# Substitutions in a minibinder against the lysine N-acyltransferase MbtK

The target is the lysine N-acyltransferase MbtK from Cellulomonas.

Target sequence: MTVGLAAGARGAVVHERVVDGLGRATVSVLDPEGDLDTIHAWVTAPGTEFWGLGGLSREELRDTYAFVDSLPTHHAYLVRVDGGPVALLQVYDPADDPLGECYDVEPGDVGIHLLVGARVRPGTSGRLFGAIVAFVRDLPGARRVVAEPDVRNDRALARMVRTGFVAGPVIELPHKRAQLAFLPLSPTLETS

Starting binder: MKKLNWKDENYLLGLAALMIQFVREGYSEKEILEYLAKTGSPKVAKYVRAFVKSYIKRFRKRR

Here is the predicted structure of the unmutated complex.
Amino acid sequence: MTVGLAAGARGAVVHERVVDGLGRATVSVLDPEGDLDTIHAWVTAPGTEFWGLGGLSREELRDTYAFVDSLPTHHAYLVRVDGGPVALLQVYDPADDPLGECYDVEPGDVGIHLLVGARVRPGTSGRLFGAIVAFVRDLPGARRVVAEPDVRNDRALARMVRTGFVAGPVIELPHKRAQLAFLPLSPTLETS
Amino acid sequence: MKKLNWKDENYLLGLAALMIQFVREGYSEKEILEYLAKTGSPKVAKYVRAFVKSYIKRFRKRR
């Protein structure tokens, strides 16, 4: 894996940014026990069916994310705005996923999955996504975001276009038919 | 035994969740690993196989 995933104790804040027009955005390492009420409410709510975990008990969900927390190439994070949880972000190495069999993985590729679980103020969702991209850009070695939403997920597809993803081919994954898409990342200016 | 028929955005999460449910429903390690060998992606099979073995031990010892 050529991208350094942000690591830390469960619940540790690993990225923080004040974003004009949105608020203070934080990204923390998901705590499968401490964040359980929040993520279980989100995955069982109407409108999150594409995430797919709505049939799990609380204990099953906790144990699923504890497993993900143990992996070297797949990590989960909780995104907050002004301390309020708003999104569940997963970041992964495409080479260690079935996605890696569907396209030529490049050094610096980083895969994401995003579940927006709470509303931000109207008109600010693009700023939330911009904050998430800024976190991913700051990961060591990250050069390009790779996304693969289900072709039926019209909301995710529309968001992807508006944020500047470049469409690739439609691909067949073992569990879904997906629209491959890429977002090139600008290098972050080095600071001392 | 349930079929791998889920709508998860993330393949690995969905597969892991299904394996957890199989363990909790009482399927044997052999049955679960055979299902994984037939159905799971080889890209992630090593992680999921190791998890299943460890999870069975932890889950069944808690009783």
């Amino acid at each position: 894996m050529t991208v350094g995933l942000a690591a830390g104790a469960r619940g540790a804040v690993v990225h923080e940014r004040v974003v004009d027009g949105l608020g203070r955005a934080t990204v923390s390492v998901l705590d499968p026990e401490g964040d359980l009420d929040t993520i279980h409410a989100w995955v069982t709510a109407p409108g999150t069916e594409f995430w797919g975990l709505g049939g799990l008990s609380r204990e099953e969900l906790r144990d699923t994310y504890a497993f993900v927390d143990s992996l070297p190439t797949h990590h989960a994070y909780l995104v907050r705005v002004d301390g309020g949880p708003v999104a569940l972000l997963q970041v992964y190495d495409p080479a260690d996923d079935p996605l890696g069999e569907c396209y030529d993985v490049e050094p610096g590729d980083v895969g994401i999955h995003l579940l927006v679980g709470a509303r931000v103020r109207p008109g600010t969702s693009g700023r939330l996504f911009g904050a998430i991209v800024a976190f991913v850009r700051d990961l060591p070695g990250a050069r390009r975001v790779v996304a693969e939403p289900d072709v039926r997920n019209d909301r995710a597809l529309a968001r992807m276009v508006r944020t500047g993803f470049v469409a690739g081919p439609v691909i067949e994954l073992p569990h879904k038919r997906a629209q491959l898409a890429f977002l090139p990342l600008s290098p972050t200016l080095e600071t001392s | 035994m349930k079929k791998l028929n889920w709508k998860d955005e993330n393949y690995l999460l969905g597969l892991a969740a299904l394996m957890i449910q199989f363990v909790r429903e009482g399927y044997s390690e052999k049955e679960i690993l055979e299902y994984l060998a037939k159905t799971g992606s080889p890209k992630v099979a090593k992680y999921v196989r190791a998890f299943v073995k460890s999870y069975i031990k932890r889950f069944r010892k808690r009783r």

All structures and binding outcomes here come from a prediction model, and none is measured.

## Asn10→Asp, Leu12→Arg and Arg62→Ala

What happens when the binder gains two charges and sheds another?

Prediction: The mutant scores far below the starting design. Asp10 loses the hydrogen bond Asn10 made to the target's His113. Leu12 rested against the target's Phe67, Leu71 and His74, and Arg12 abandons them for a salt bridge with Asp97. Ala62 escapes a nearby target arginine but touches nothing consistently. Lost hydrophobic packing is a plausible cost, though no substitution is isolated.

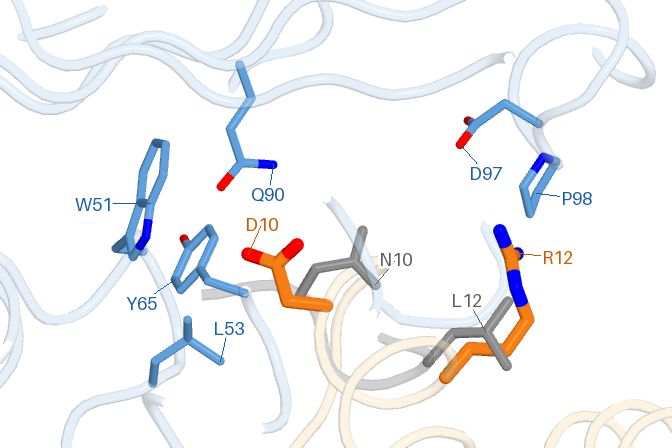
Leu12→Arg and Asn10→Asp near the target's Gln90 and Asp97, with the old binder laid onto the new pose, old side chains gray, new ones orange and target residues blue. Dashes in these pictures mark polar contacts in a single prediction; the text goes by what most predictions agree on, which may be fewer bonds.

## Glu9→Asp, Asn10→Ser and Ser41→His

How does the binder fare with two shorter loop side chains and one larger?

Prediction: By the model, it is more likely to bind. Asp9 keeps the salt bridge to the target's Lys176, takes over the hydrogen bond to His113 and avoids the negative Glu148, though a bond to Asn153 goes. Ser10 hydrogen bonds to Gln90. Where Ser41 reached only Pro98, His41 also touches Pro174 and bonds to Glu101. Any of these could help, and all three carry forward in the new running best.

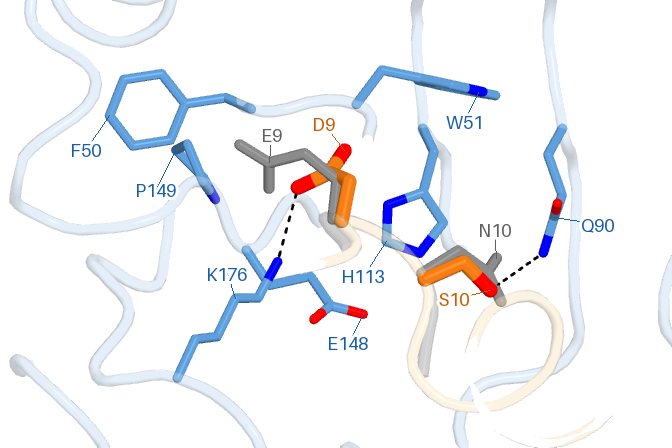
Glu9→Asp and Asn10→Ser with the target's Gln90, His113, Glu148 and Lys176.

## Tyr11→Arg, Leu12→Lys and Arg24→Met

Can the first helix take two new basic residues while giving up an arginine?

Prediction: It scores far below the running best, and the model cannot place it reliably. Previously, Tyr11 lay against the target's Pro98, Pro174 and His175, Leu12 covered the Phe67 patch, and Arg24 paired with Asp63. Removing two packing residues and a salt bridge together may be too much, but the new contacts are unknown.

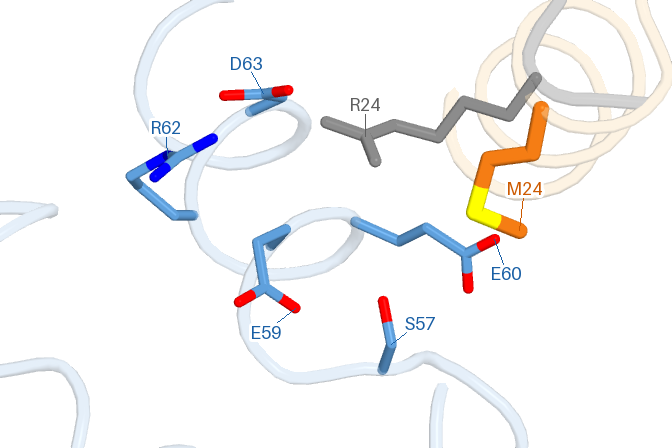
Arg24→Met near the target's Glu60, Arg62 and Asp63, with the mutant laid onto the earlier pose.

## Asp8→Ser, Ala17→Val and His41→Tyr

What comes of removing a loop charge and enlarging two other side chains?

Prediction: The combination is computed to be unfavorable. Asp8 bonded to the target's Leu53 backbone and His175, whereas Ser8 bonds to the Trp51 backbone. Val17 adds Thr64 to alanine's contact with Leu56. Tyr41 keeps the Glu101 bond but swaps Pro174 for Asp97. The binder's Ser10 also releases Gln90, so the cost could lie in several places.

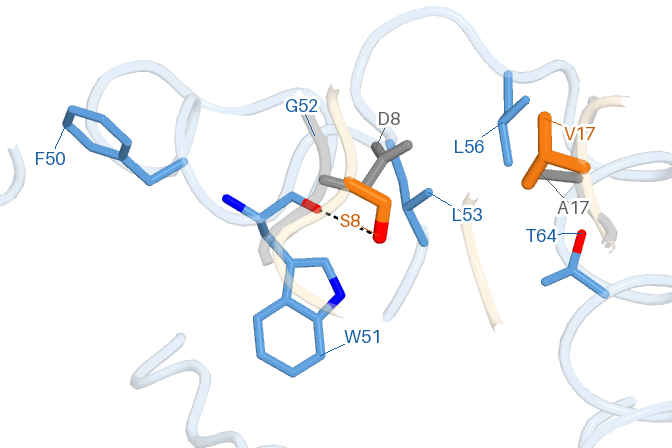
Asp8→Ser and Ala17→Val beside the target's Trp51, Leu53, Leu56 and Thr64.

## Asp9→Glu, Ala17→Val and Phe51→Tyr

Do three slightly larger side chains suit the target?

Prediction: Together they are predicted to destabilize the complex. Glu9 keeps the partners of Asp9, Val17 again reaches the target's Thr64, and Tyr51 stays on Phe67 while bonding to the Asp63 backbone. However, the binder's Asp8 and Ser10 each lose a hydrogen bond. Both Val17 mutants score lower, which hints at crowding without proving it.

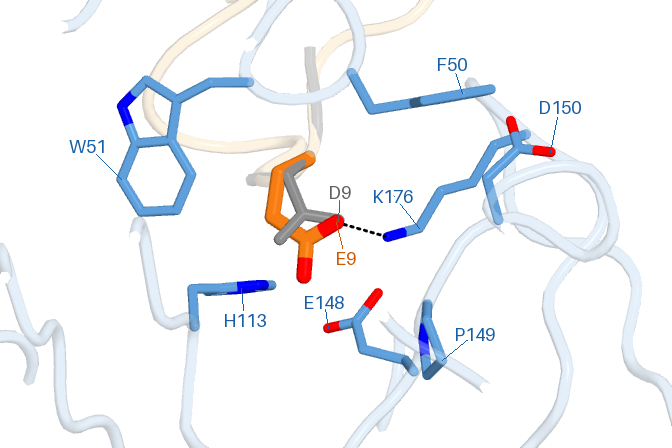
Asp9→Glu among the target's Trp51, His113, Glu148 and Lys176.

## Asp8→Ser

What does this loop substitution do alone?

Prediction: It scores about level with the running best and is not kept. Ser8 retains its backbone bond to the target's His175 but lets go of Gly52 and Leu53. Aspartate seems dispensable in this design, which points to Val17 or Tyr41, or the combination, in the earlier triple mutant.

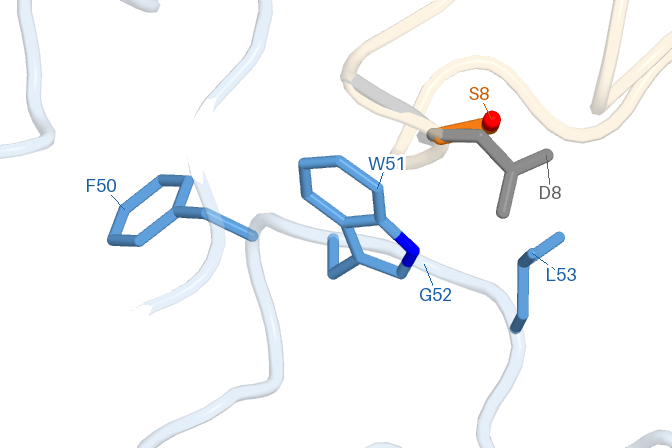
Asp8→Ser beside the target's Trp51, Gly52 and Leu53.

## Trp6→Thr

How does a small polar residue compare with a large aromatic one in this loop?

Prediction: Threonine is predicted to stabilize the complex, and this mutant becomes the running best. Trp6 leaned on the target's His175, which Thr6 only grazes. Next door, the binder's Lys7 gains contacts with Glu49 and Phe50 and no longer holds its charge close to that of Arg152. Removing bulk may let the loop settle more comfortably, despite losing a backbone bond from Asp9 to Phe50.

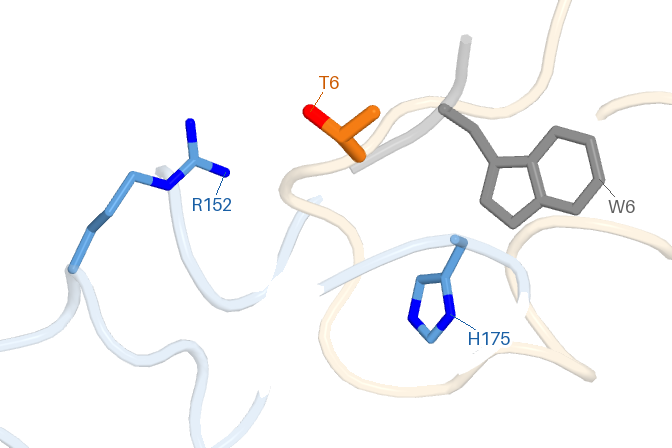
Trp6→Thr near the target's Arg152 and His175, with the old binder laid onto the new pose.

## Leu13→Ile, Gln21→Lys and Arg60→Lys

What follows from a leucine isomer and two lysines in the helices?

Prediction: The model finds little difference, so the running best stands. Ile13 keeps the target's Leu53, Val68 and Gln90 but loses Tyr65. Lys21 forms a salt bridge with Glu60, and the binder's position 60 stays off the target with either side chain. The substitutions could each be neutral or could cancel out.

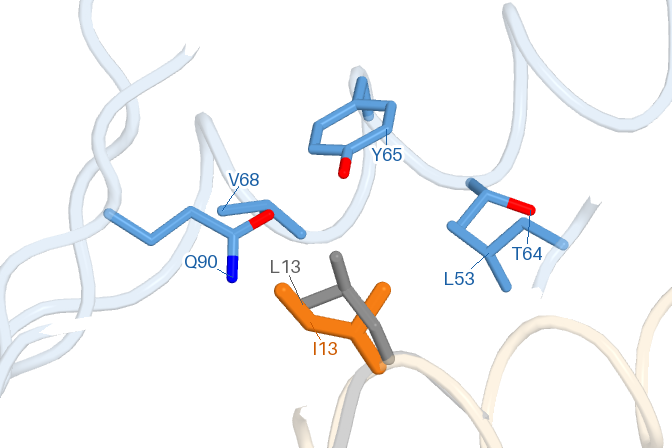
Leu13→Ile among the target's Leu53, Tyr65, Val68 and Gln90.

## Asp8→Ser with Thr6 in place

How does serine fare now that the loop has changed?

Prediction: This time the mutant is less likely to bind, by the model. Ser8 bonds to the target's Trp51 backbone instead of the Leu53 backbone, and the binder's Lys7 loses Glu49, Phe50 and Arg152. Asp8 may support the loop arrangement that came with Thr6, which would explain why it mattered little beside Trp6.

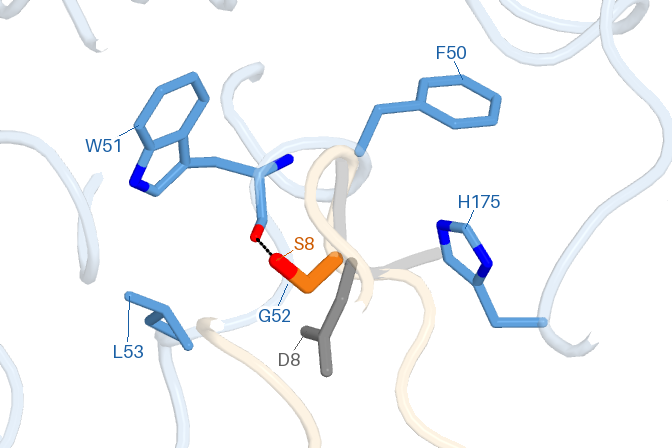
Asp8→Ser with the target's Phe50, Trp51, Leu53 and His175.

## Asp9→Leu, Tyr47→Leu and Phe51→Leu

Can leucine stand in for an acid and two aromatics?

Prediction: The mutant is computed to be strongly unfavorable. Leu9 cannot reproduce aspartate's salt bridge to the target's Lys176 or its hydrogen bond to His113. Tyr47 spanned Phe67, Leu71, Pro72 and Asp96, but Leu47 reaches only Leu71. Leu51 still meets Phe67. Two separate anchors are disrupted, and either could be responsible.

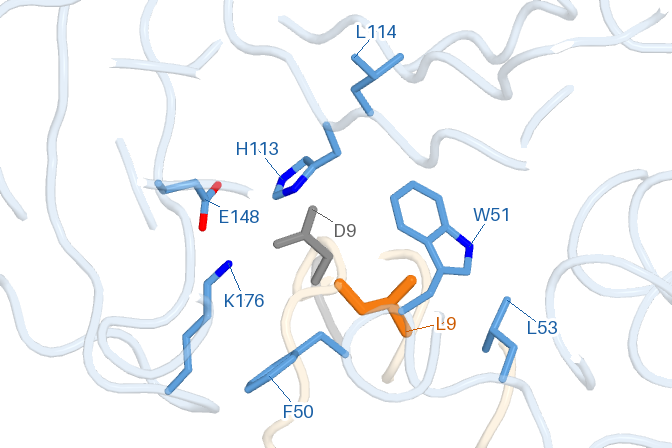
Asp9→Leu near the target's Trp51, Leu53, His113 and Lys176.

## Gln21→Lys

What does this added positive charge do by itself?

Prediction: The model rates it much like the running best, which stays. Lys21 turns glutamine's hydrogen bond with the target's Glu60 into a salt bridge, keeps Leu56 and adds a bond to the Gly55 backbone. The extra interactions bring no clear gain, perhaps because water competes for these polar groups.

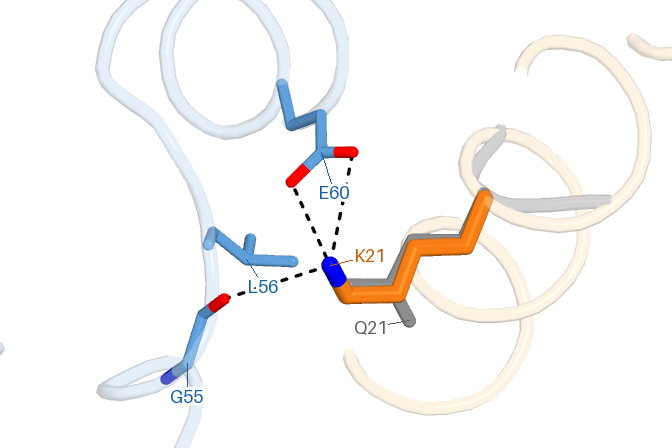
Gln21→Lys beside the target's Gly55, Leu56 and Glu60.

## Leu13→Ile

Does it matter where this side chain branches?

Prediction: The complex is predicted to be about as stable as before, and Leu13 stays. Ile13 holds the target's Val68 and Gln90 while losing Leu53 and Tyr65. This pocket appears to tolerate a different hydrophobic shape.

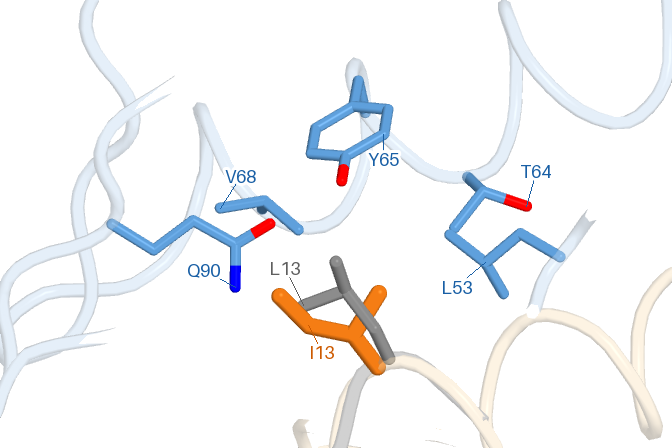
Leu13→Ile with the target's Leu53, Tyr65, Val68 and Gln90.

## Leu13→Lys

How does the same position respond to a charge?

Prediction: Lysine is predicted to destabilize the complex severely. It touches the target's Trp51 and Leu53, leaves Tyr65, Val68 and Gln90, and finds no salt bridge. Given that isoleucine is tolerated, the likely problem is an unpaired charge in a largely nonpolar pocket.

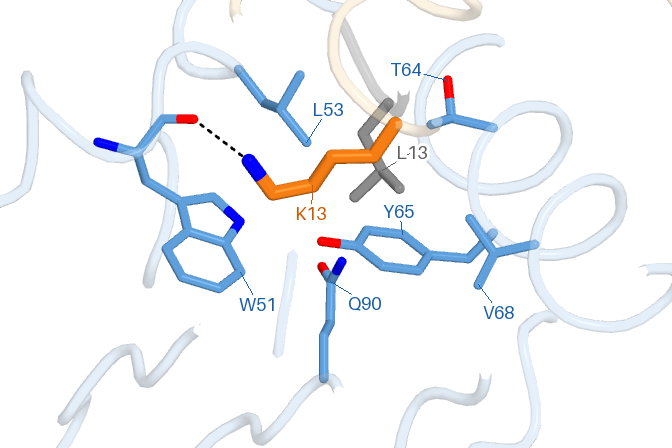
Leu13→Lys near the target's Trp51, Leu53, Tyr65 and Val68.

## Val48→Lys

What happens when a valine in the third helix becomes lysine?

Prediction: The mutant is much less likely to bind, by the model. Val48 only brushed the target's Phe67, and Lys48 has no lasting partner, so direct contacts explain little. The binder's neighboring Tyr47 does lose Asp96. Valine may help pack the binder's own helices and keep that tyrosine in position.

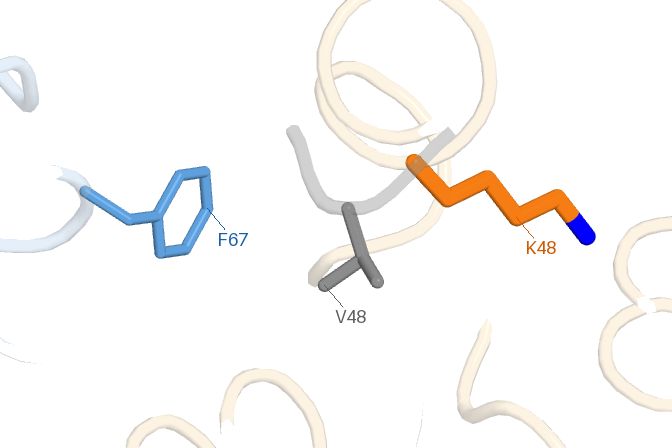
Val48→Lys near the target's Phe67.

## Asp8→Ser, Gln21→Lys and Arg60→Lys

How does the loop serine behave alongside two lysines?

Prediction: This combination scores below the running best. Lys21 pairs with the target's Glu60, and the binder's Lys60 remains uninvolved. Ser8 switches to the Trp51 backbone while Lys7 loses its contacts. That repeats the pattern of Ser8 alone with Thr6, making serine the likely cause.

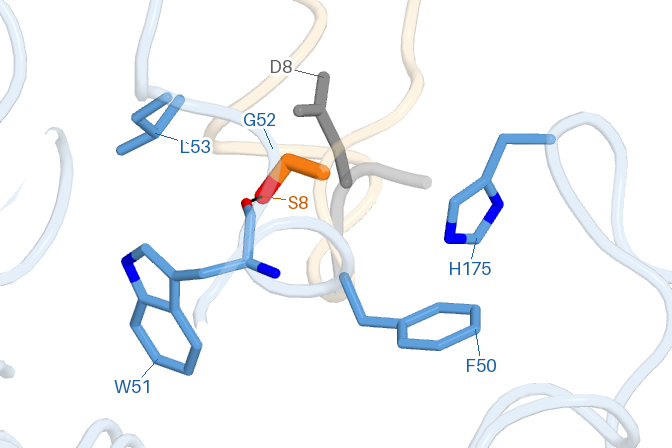
Asp8→Ser near the target's Trp51, Leu53 and His175.

## Asp9→Leu

What does this leucine do with both aromatics left intact?

Prediction: Even alone, it is computed to be highly unfavorable. Leu9 touches the target's Trp51 and Leu53 but forfeits the bonds to His113, Lys176 and the Trp51 backbone. The binder's Asp8 shifts toward Phe50 and Asp150. Nonpolar contact apparently cannot replace this polar network, and the substitution could account for the large drop in the triple leucine mutant.

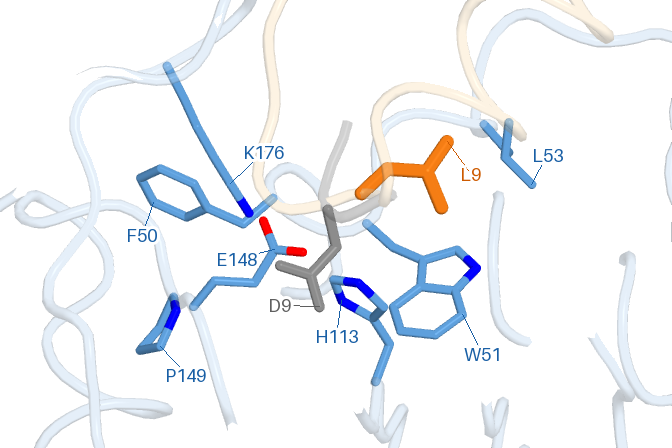
Asp9→Leu among the target's Trp51, Leu53, His113 and Lys176.

## Asp8→Ser, Gln21→Lys and Ser28→Thr

What if the serine and lysine come with a threonine in another loop?

Prediction: The three are predicted to destabilize the complex. Neither Ser28 nor Thr28 engages the target, and Lys21 again pairs with its Glu60. Ser8 bonds to the Trp51 backbone and the binder's Lys7 disengages, once more suggesting that this loop needs Asp8.

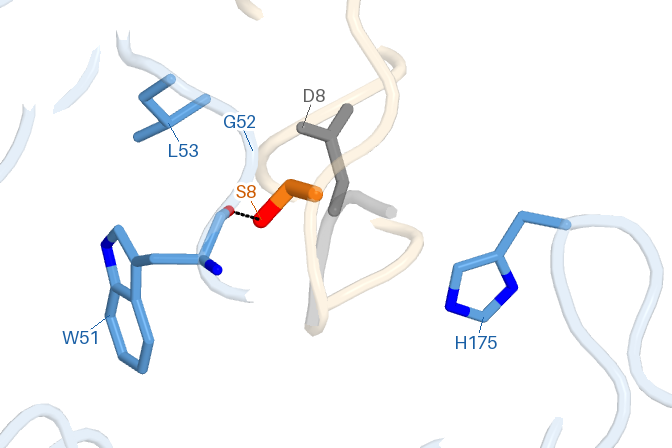
Asp8→Ser with the target's Trp51, Gly52, Leu53 and His175.

## Ala17→Ser, Tyr47→Asn and Phe51→Val

How does the binder do with an added hydroxyl and two fewer rings?

Prediction: It scores far below the running best. Ser17 still meets the target's Leu56, and Val51 touches Phe67 and Ser70. Asn47 preserves the hydrogen bond to Asp96 but loses tyrosine's packing against Phe67, Leu71 and Pro72. The ring may matter as much as that bond, though the other substitutions could share the blame.

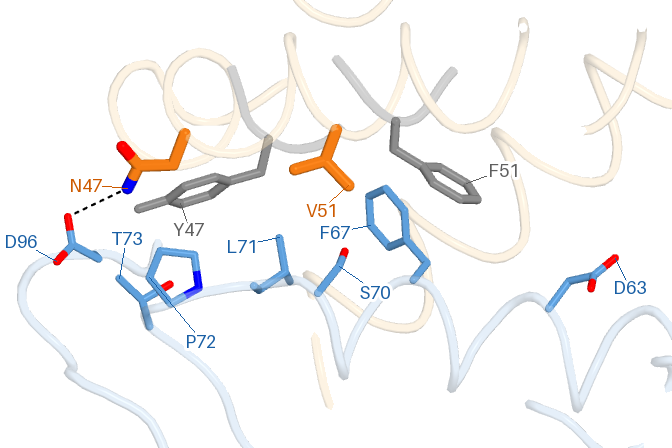
Tyr47→Asn and Phe51→Val near the target's Phe67, Ser70, Leu71, Pro72 and Asp96.

## The best design and what the target wants

The best design carries Trp6→Thr, Glu9→Asp, Asn10→Ser and Ser41→His. It scores above the start, and the model is confident in its interface.

Final binder: MKKLNTKDDSYLLGLAALMIQFVREGYSEKEILEYLAKTGHPKVAKYVRAFVKSYIKRFRKRR

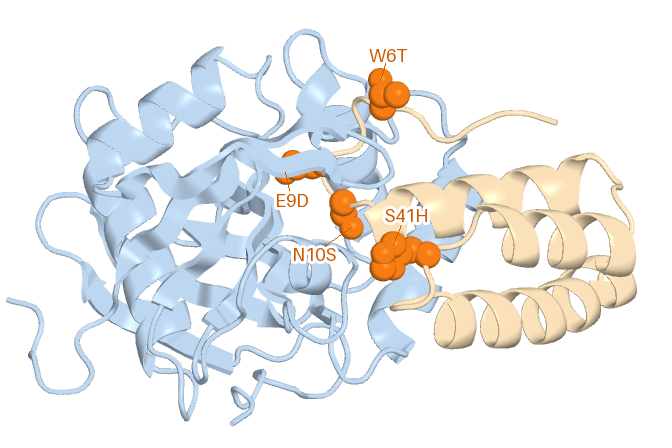
The final complex, with the target pale blue, the binder pale orange and side chains that differ from the start as orange spheres.

In the binder's first loop, the predictions favor an acid at position 9, where aspartate engages the target's His113 and Lys176. They prefer threonine to tryptophan at 6 and, with it, aspartate at 8. The binder's Ser10 and His41 add hydrogen bonds to the target's Gln90 and Glu101, though their individual worth is unresolved.

Along the helices, the predictions favor leucine or isoleucine at 13, facing the target's Val68, and valine at 48, probably for structural support. Mutants that change several positions also argue, less directly, for keeping Tyr11, Leu12, a small Ala17 and the aromatic Tyr47 and Phe51, several of which surround the target's Phe67. Position 21 accepts glutamine or lysine.

The clearest things to avoid, by the model, are leucine at 9 and lysine at 13 or 48. A new salt bridge or extra contact is no guarantee of a better prediction, especially when it comes at the expense of existing packing or loop hydrogen bonds.